The target is a peptidase S24/S26A/S26B/S26C domain-containing protein from Gammaproteobacteria.

Target sequence, possibly a single domain: MQPTPIIKSLNVFSLSEFKPSAGFPNPAEDCLTQPISLDMLLMARPNSSFLFKVAGDSMVPDIQDGAIIIVDKSLKATSGKVVLATLDNEFVVKRLKLEPENNRAIFQSSNTEYEPIVVEFDDENNWDENVIWGVVTSAISIF

Starting nanobody, numbered sequentially along the chain: QVQLQESGGGLVQPGGSLRLSCAASGTTLRRKVVGWYRQAPGKERELVASIITRNLIDYAESVEGRFTISRDNVKNTLYLQMNSLKPEDTAMYYCRDFNGNSWGQGTQVTVSS

In silico complex, binder last:
């Protein structure tokens, strides 16, 4: 699978914010004063970000089958991040838990029907330095 | 035979910066799980930051956004860049090779108001 490059959009839109108070929202009063584009909302670094289409349900309910994820190749992967990893020559989307004191990383599915994948760093020849392809920053569900 | 030598500690005012270094001999740091711990007086030693690869890094919540761990494989040296220092960052800082379970002697960081 090849990463899909992102083409920047020039479209901007007003972001509306409902405040669930005692009245109906007035769109002019509820809007933020500055328009935004989807690029600004979803991608801090468009030049290092790539689109992938998710197949499967391993990250349900956090990421649905068929969702579009935005993956930033320039970010550092830390515990708690959702990452695009290369495991067994396949791209997988998992949540990362680092255990440096146990010389390992745990790649967890959001769907509890899936077992975690453990990568051990206890032998310098047993693991691929390129195990993390990038950090997932957004997921977009299209109905 | 594995030696880890920290340097770069010192006295600094709040909001200041320091860069700690950990030079290694008798082992290479490349492809090792390595990191920084700190120990304040009367407290347990705590993990501050760890690095496995250049893009696989972890930080304690208390330092995230202020500290940056890095490694120079040519110089065989681990670094900790500490910015926006606070009095609670005052501690002895230790470098650790997790694979070999080796520790440095420590370097003192003091942030005084």
């Amino acid at each position: 699978m090849q990463p899909t490059p992102i083409i920047k959009s020039l479209n901007v839109f007003s972001l509306s914010e409902f405040k669930p108070s005692a009245g109906f929202p007035n769109p002019a009063e509820d809007c933020l004063t500055q328009p935004i584009s989807l690029d600004m909302l979803l991608m801090a670094r468009p030049n290092s970000s790539f689109l992938f289409k998710v197949a499967g349900d391993s990250m349900v309910p956090d990421i649905q089958d068929g969702a579009i994820i935005i993956v930033d190749k320039s970010l550092k992967a830390t515990s708690g991040k959702v990452v695009l990893a290369t495991l067994d020559n396949e791209f997988v989307v998992k949540r990362l838990k680092l255990e440096p004191e146990n010389n390992r990383a745990i790649f967890q599915s959001s769907n509890t029907e899936y077992e975690p994948i453990v990568v051990e760093f206890d032998d310098e020849n047993n693991w691929d330095e390129n195990v993390i392809w990038g950090v997932v920053t957004s997921a977009i569900s299209i109905f | 035979q594995v030696q880890l030598q920290e340097s770069g500690g010192g006295l600094v005012q709040p909001g200041g910066s320091l860069r700690l270094s950990c030079a290694a001999s008798g082992t290479t740091l490349r492809r090792k799980v390595v990191g920084w711990y700190r120990q304040a007086p009367g407290k347990e030693r705590e993990l501050v930051a760890s690095i496995i690869t250049r893009n696989l890094i972890d930080y304690a919540e208390s330092v995230e956004g202020r500290f940056t761990i890095s490694r120079d494989n040519v110089k065989n040296t681990l670094y900790l860049q500490m910015n926006s220092l606070k009095p609670e960052d005052t501690a002895m800082y230790y470098c650790r090779d997790f694979n070999g379970n080796s520790w440095g002697q420590g370097t003192q960081v003091t942030v005084s108001s």

All structures and binding outcomes here are computer predictions, not measurements.

The first mutant, built from the starting design as baseline, has glutamate in place of Asn99 in CDR3. It is predicted to be a far weaker binder. Asn99 hydrogen-bonds to the backbone of the target's Phe121, whereas the mutant finds no reliable binding position. Glutamate is longer and cannot donate a hydrogen bond, and either difference could matter.

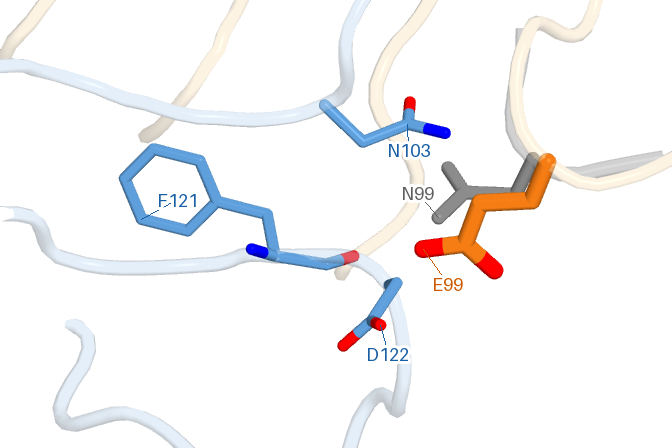
Glutamate in place of Asn99, laid onto the baseline's pose, with the old side chain gray, the new one orange and target Asn103, Phe121 and Asp122 blue. Dashes in these pictures mark polar contacts in a single prediction; the discussion ignores those that don't recur across predictions.

With alanine in place of Ser50 in CDR2, the binder greatly underperforms the baseline in the prediction. Ser50 rests against the target's Pro100, and the mutant cannot be placed with confidence. Alanine removes only a hydroxyl, so that contact alone does not explain so large a loss.

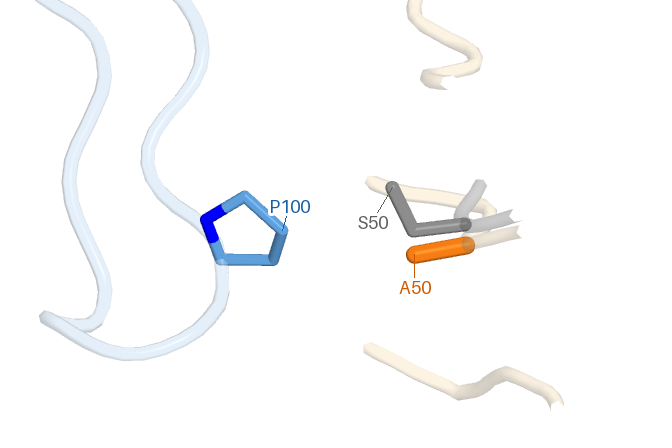
Alanine in place of Ser50, beside target Pro100.

Predicted affinity with glutamine in place of Asn99 is sharply reduced. No dependable complex emerges, although glutamine keeps the amide group with which asparagine bonds to target Phe121. Both replacements here are a carbon longer than asparagine, suggesting that reach matters more than charge.

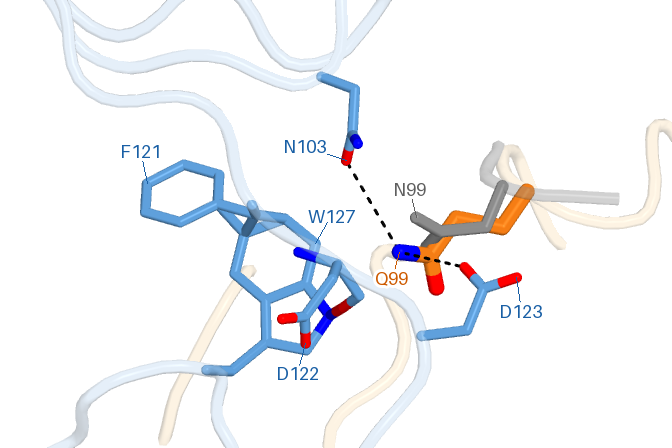
Glutamine in place of Asn99, near target Phe121, Asp122 and Asp123.

A mutant with serine in place of Asn55 in CDR2 is modelled as much the weaker binder. Asn55 makes a backbone-to-backbone hydrogen bond with target Ala77. Serine could in principle do the same, so the contacts leave it unclear why the mutant has no settled pose.

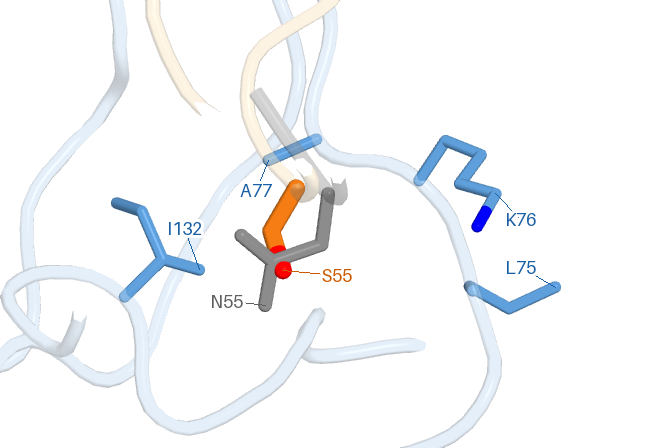
Serine in place of Asn55, laid onto the baseline's pose near target Lys76 and Ala77.

Given asparagine in place of Arg31 in CDR1, the binder is expected to fall far short of the baseline. Arg31 lies against the target's Glu124, Trp127 and Glu129, hydrogen-bonds to the backbone of the first two and forms a salt bridge with the third. The mutant's placement is uncertain, perhaps because a short, polar side chain covers this surface poorly.

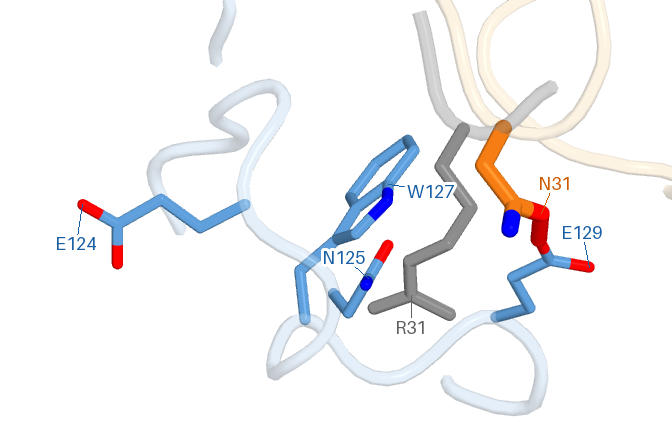
Asparagine in place of Arg31, near target Glu124, Trp127 and Glu129.

Computed affinity with glycine in place of Asn55 drops steeply. The backbone bond to target Ala77 needs no side chain, yet this mutant also lacks a trustworthy pose. Since neither serine nor glycine substitutes for it, asparagine may help shape the loop that presents that backbone.

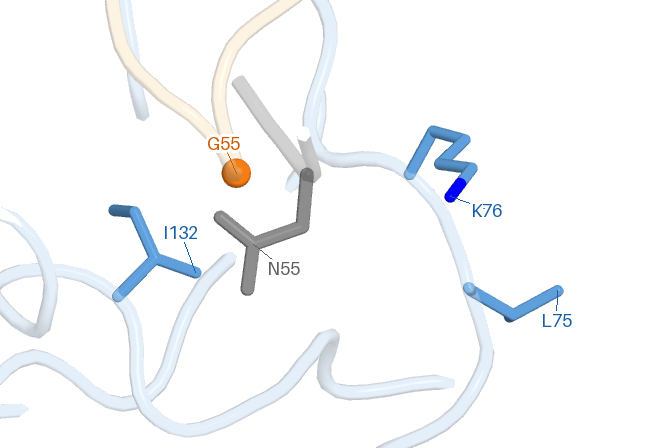
Glycine in place of Asn55, laid onto the baseline's pose near target Leu75, Lys76 and Ile132.

The mutant with valine in place of Ile57 in CDR2 is predicted to be the stronger binder, and it becomes the baseline. Like isoleucine, valine packs against target Lys76 and pairs its backbone with that of Ala77. The unchanged contacts do not explain the gain, though a smaller side chain with the same branching near the backbone may fit more comfortably.

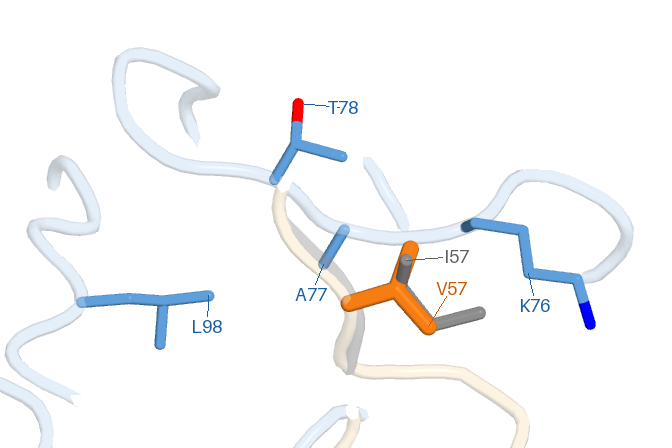
Valine in place of Ile57, near target Lys76, Ala77 and Thr78.

With glutamate in place of Val33 in CDR1, the modelled binder does far worse than the new baseline. In the starting design, Val33 sits against the target's Pro100, Asn103 and Phe121, but the mutant yields no credible arrangement. Burying a charge against this largely nonpolar patch is probably costly.

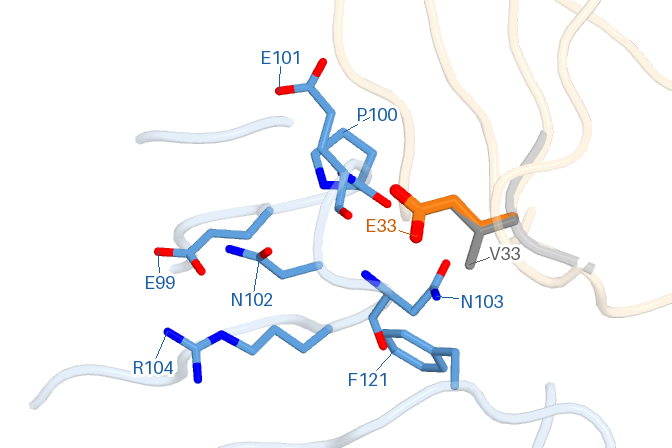
Glutamate in place of Val33, laid onto the baseline's pose near target Pro100, Asn103 and Phe121.

Asparagine in place of Arg31, now alongside Val57, again reduces predicted affinity. This time the complex can be modelled, and Asn31 still touches target Trp127. It loses arginine's hydrogen bond to that residue's backbone and all contact with Glu129. Asparagine seems to offer too little nonpolar surface to compensate.

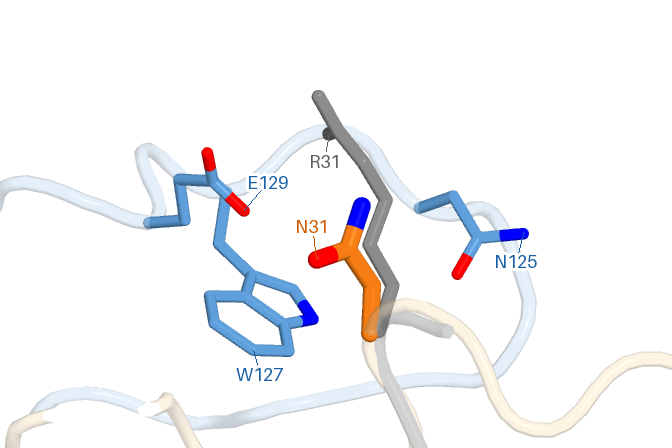
Asparagine in place of Arg31 in the Val57 design, near target Asn125, Trp127 and Glu129.

Built with glutamate in place of Lys32 in CDR1, the next mutant is computed to bind far more weakly. In the current baseline, Lys32 forms a salt bridge with target Asp123, while the mutant has no well-supported pose. Reversing the charge likely turns attraction into repulsion beside this acidic loop.

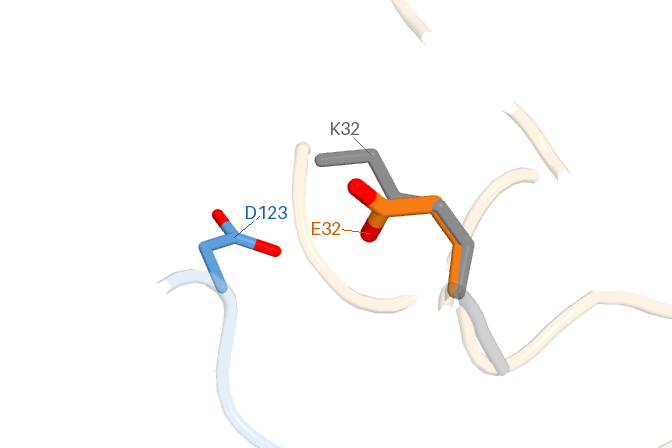
Glutamate in place of Lys32, laid onto the baseline's pose beside target Asp123.

With glycine in place of Arg31, the binder trails the baseline badly in the prediction. Arginine's contacts with target Trp127 and Glu129 give way to an uncertain placement. Glycine has no side chain to pack with and may also loosen the loop, which fits a preference for some bulk here.

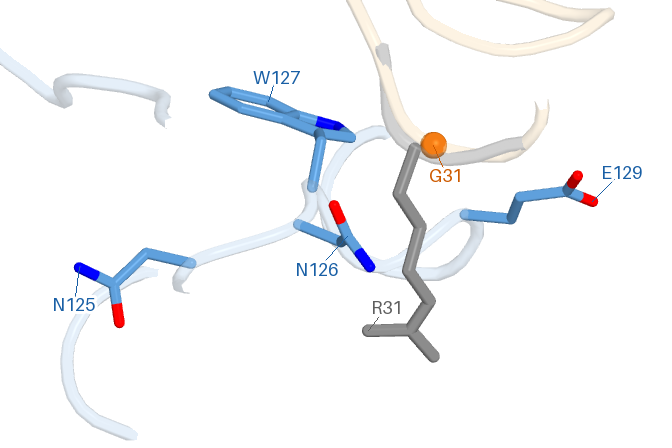
Glycine in place of Arg31, near target Trp127 and Glu129.

Expected affinity with tyrosine in place of Val57 is greatly reduced. Valine lies against target Lys76 while its backbone bonds to Ala77, and the tyrosine mutant cannot be docked convincingly. With valine ahead of isoleucine and tyrosine far behind, space at this position appears limited.

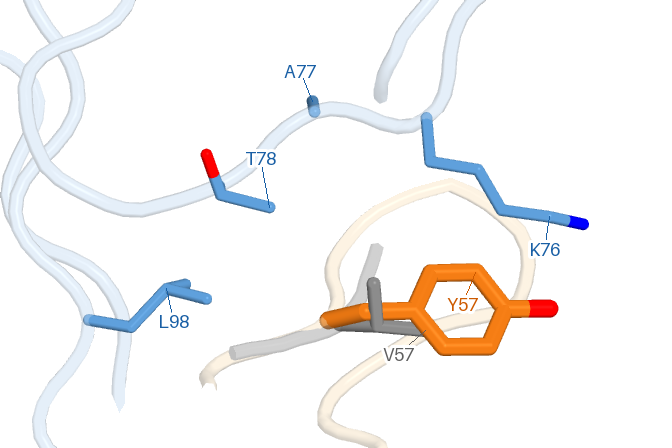
Tyrosine in place of Val57, laid onto the baseline's pose near target Lys76, Ala77 and Thr78.

A mutant with valine in place of Leu56 in CDR2 is predicted to be a much weaker binder. Leucine reaches the target's Ala77, Leu96, Leu98, Phe121 and Ile132, while valine touches only Leu98 and Ile132. The shorter side chain probably underfills this hydrophobic pocket.

The effects extend to CDR1, where the binder's Arg30 loses its salt bridge with target Glu129 and Arg31 lets go of Trp127. New contacts, from binder Leu47 to target Glu101 and from binder Arg54 to target Glu129, evidently do not make up the difference.

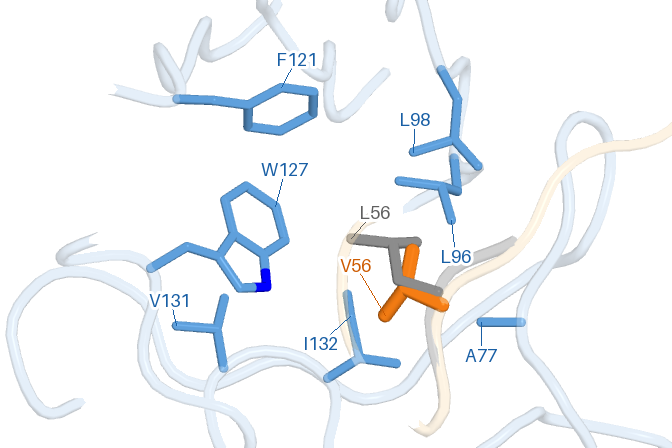
Valine in place of Leu56, among target Leu96, Leu98, Phe121 and Ile132.

With leucine in place of Arg31, the binder is computed to outperform the baseline, and this mutation is kept along with Val57. Leucine gives up the salt bridge with target Glu129 and the hydrogen bond to Trp127, but packs against both Trp127 and Glu124. The binder's Val33 also gains contact with Trp127, while its Arg30 parts from target Glu129 and its Leu56 from target Leu98.

Taken with asparagine and glycine, this suggests that position 31 mainly needs nonpolar surface against the tryptophan. Arginine's long hydrocarbon stem may have supplied some of that, while its charge is dispensable.

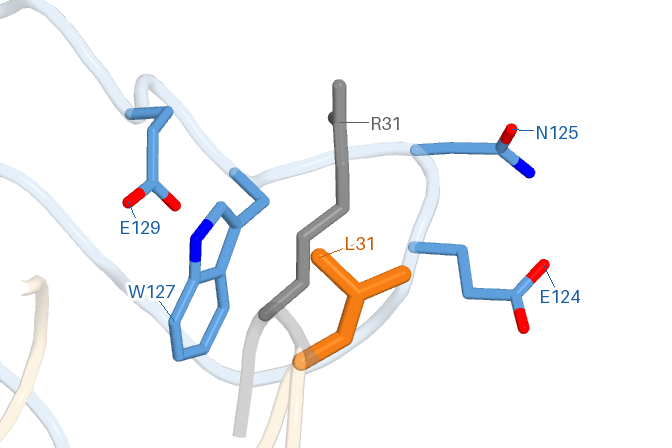
Leucine in place of Arg31, near target Glu124, Trp127 and Glu129.

Predicted affinity with glutamate in place of Asp58 in CDR2 falls far below that of the updated baseline. Aspartate hydrogen-bonds to both the side chain and the backbone of target Ser79, and packs against Ser79 and Leu98. Glutamate keeps the side-chain bond and the Leu98 contact but loses the rest, so its extra carbon probably misplaces the carboxylate. Elsewhere, the binder's Val33 loses target Trp127, although Lys32 pairs with target Asp123 and Leu56 regains target Leu98.

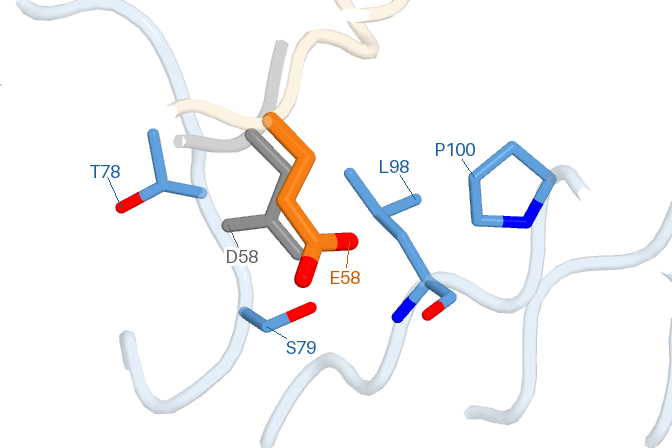
Glutamate in place of Asp58, near target Ser79 and Leu98.

The best design overall carries valine in place of Ile57 and leucine in place of Arg31. It is predicted to bind far better than the starting nanobody, with a confidently modelled interface.

Final sequence: QVQLQESGGGLVQPGGSLRLSCAASGTTLRLKVVGWYRQAPGKERELVASIITRNLVDYAESVEGRFTISRDNVKNTLYLQMNSLKPEDTAMYYCRDFNGNSWGQGTQVTVSS

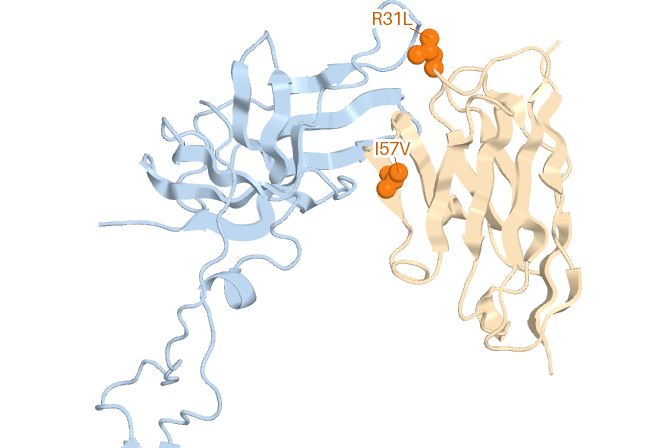
The final complex, with the target pale blue, the binder pale orange and the side chains of Leu31 and Val57 as orange spheres.

For this target, the predictions favor well-fitted nonpolar side chains at the heart of the interface. The binder's Leu31 and Val33 cover target Trp127, with Val33 also meeting Pro100, and its Leu56 fills the pocket formed by target Leu96, Phe121 and Ile132. Binder position 57 does best with a compact valine against target Lys76. The binder's Ile52 and Thr53 also pack on target Phe121 and Trp127, and its Tyr37 and Phe98 engage target Glu101, though these positions are untested.

Around that core, the predictions favor short polar residues in the binder: Asp58 bonded to target Ser79, Asn99 to the backbone of target Phe121, Asn55 in the stretch that pairs with target Ala77, and Ser50 beside target Pro100. They disfavor longer side chains at 58 and 99, smaller ones at 50, 55 and 56, glycine or asparagine at 31, a bulky ring at 57, and negative charge at 32 or 33.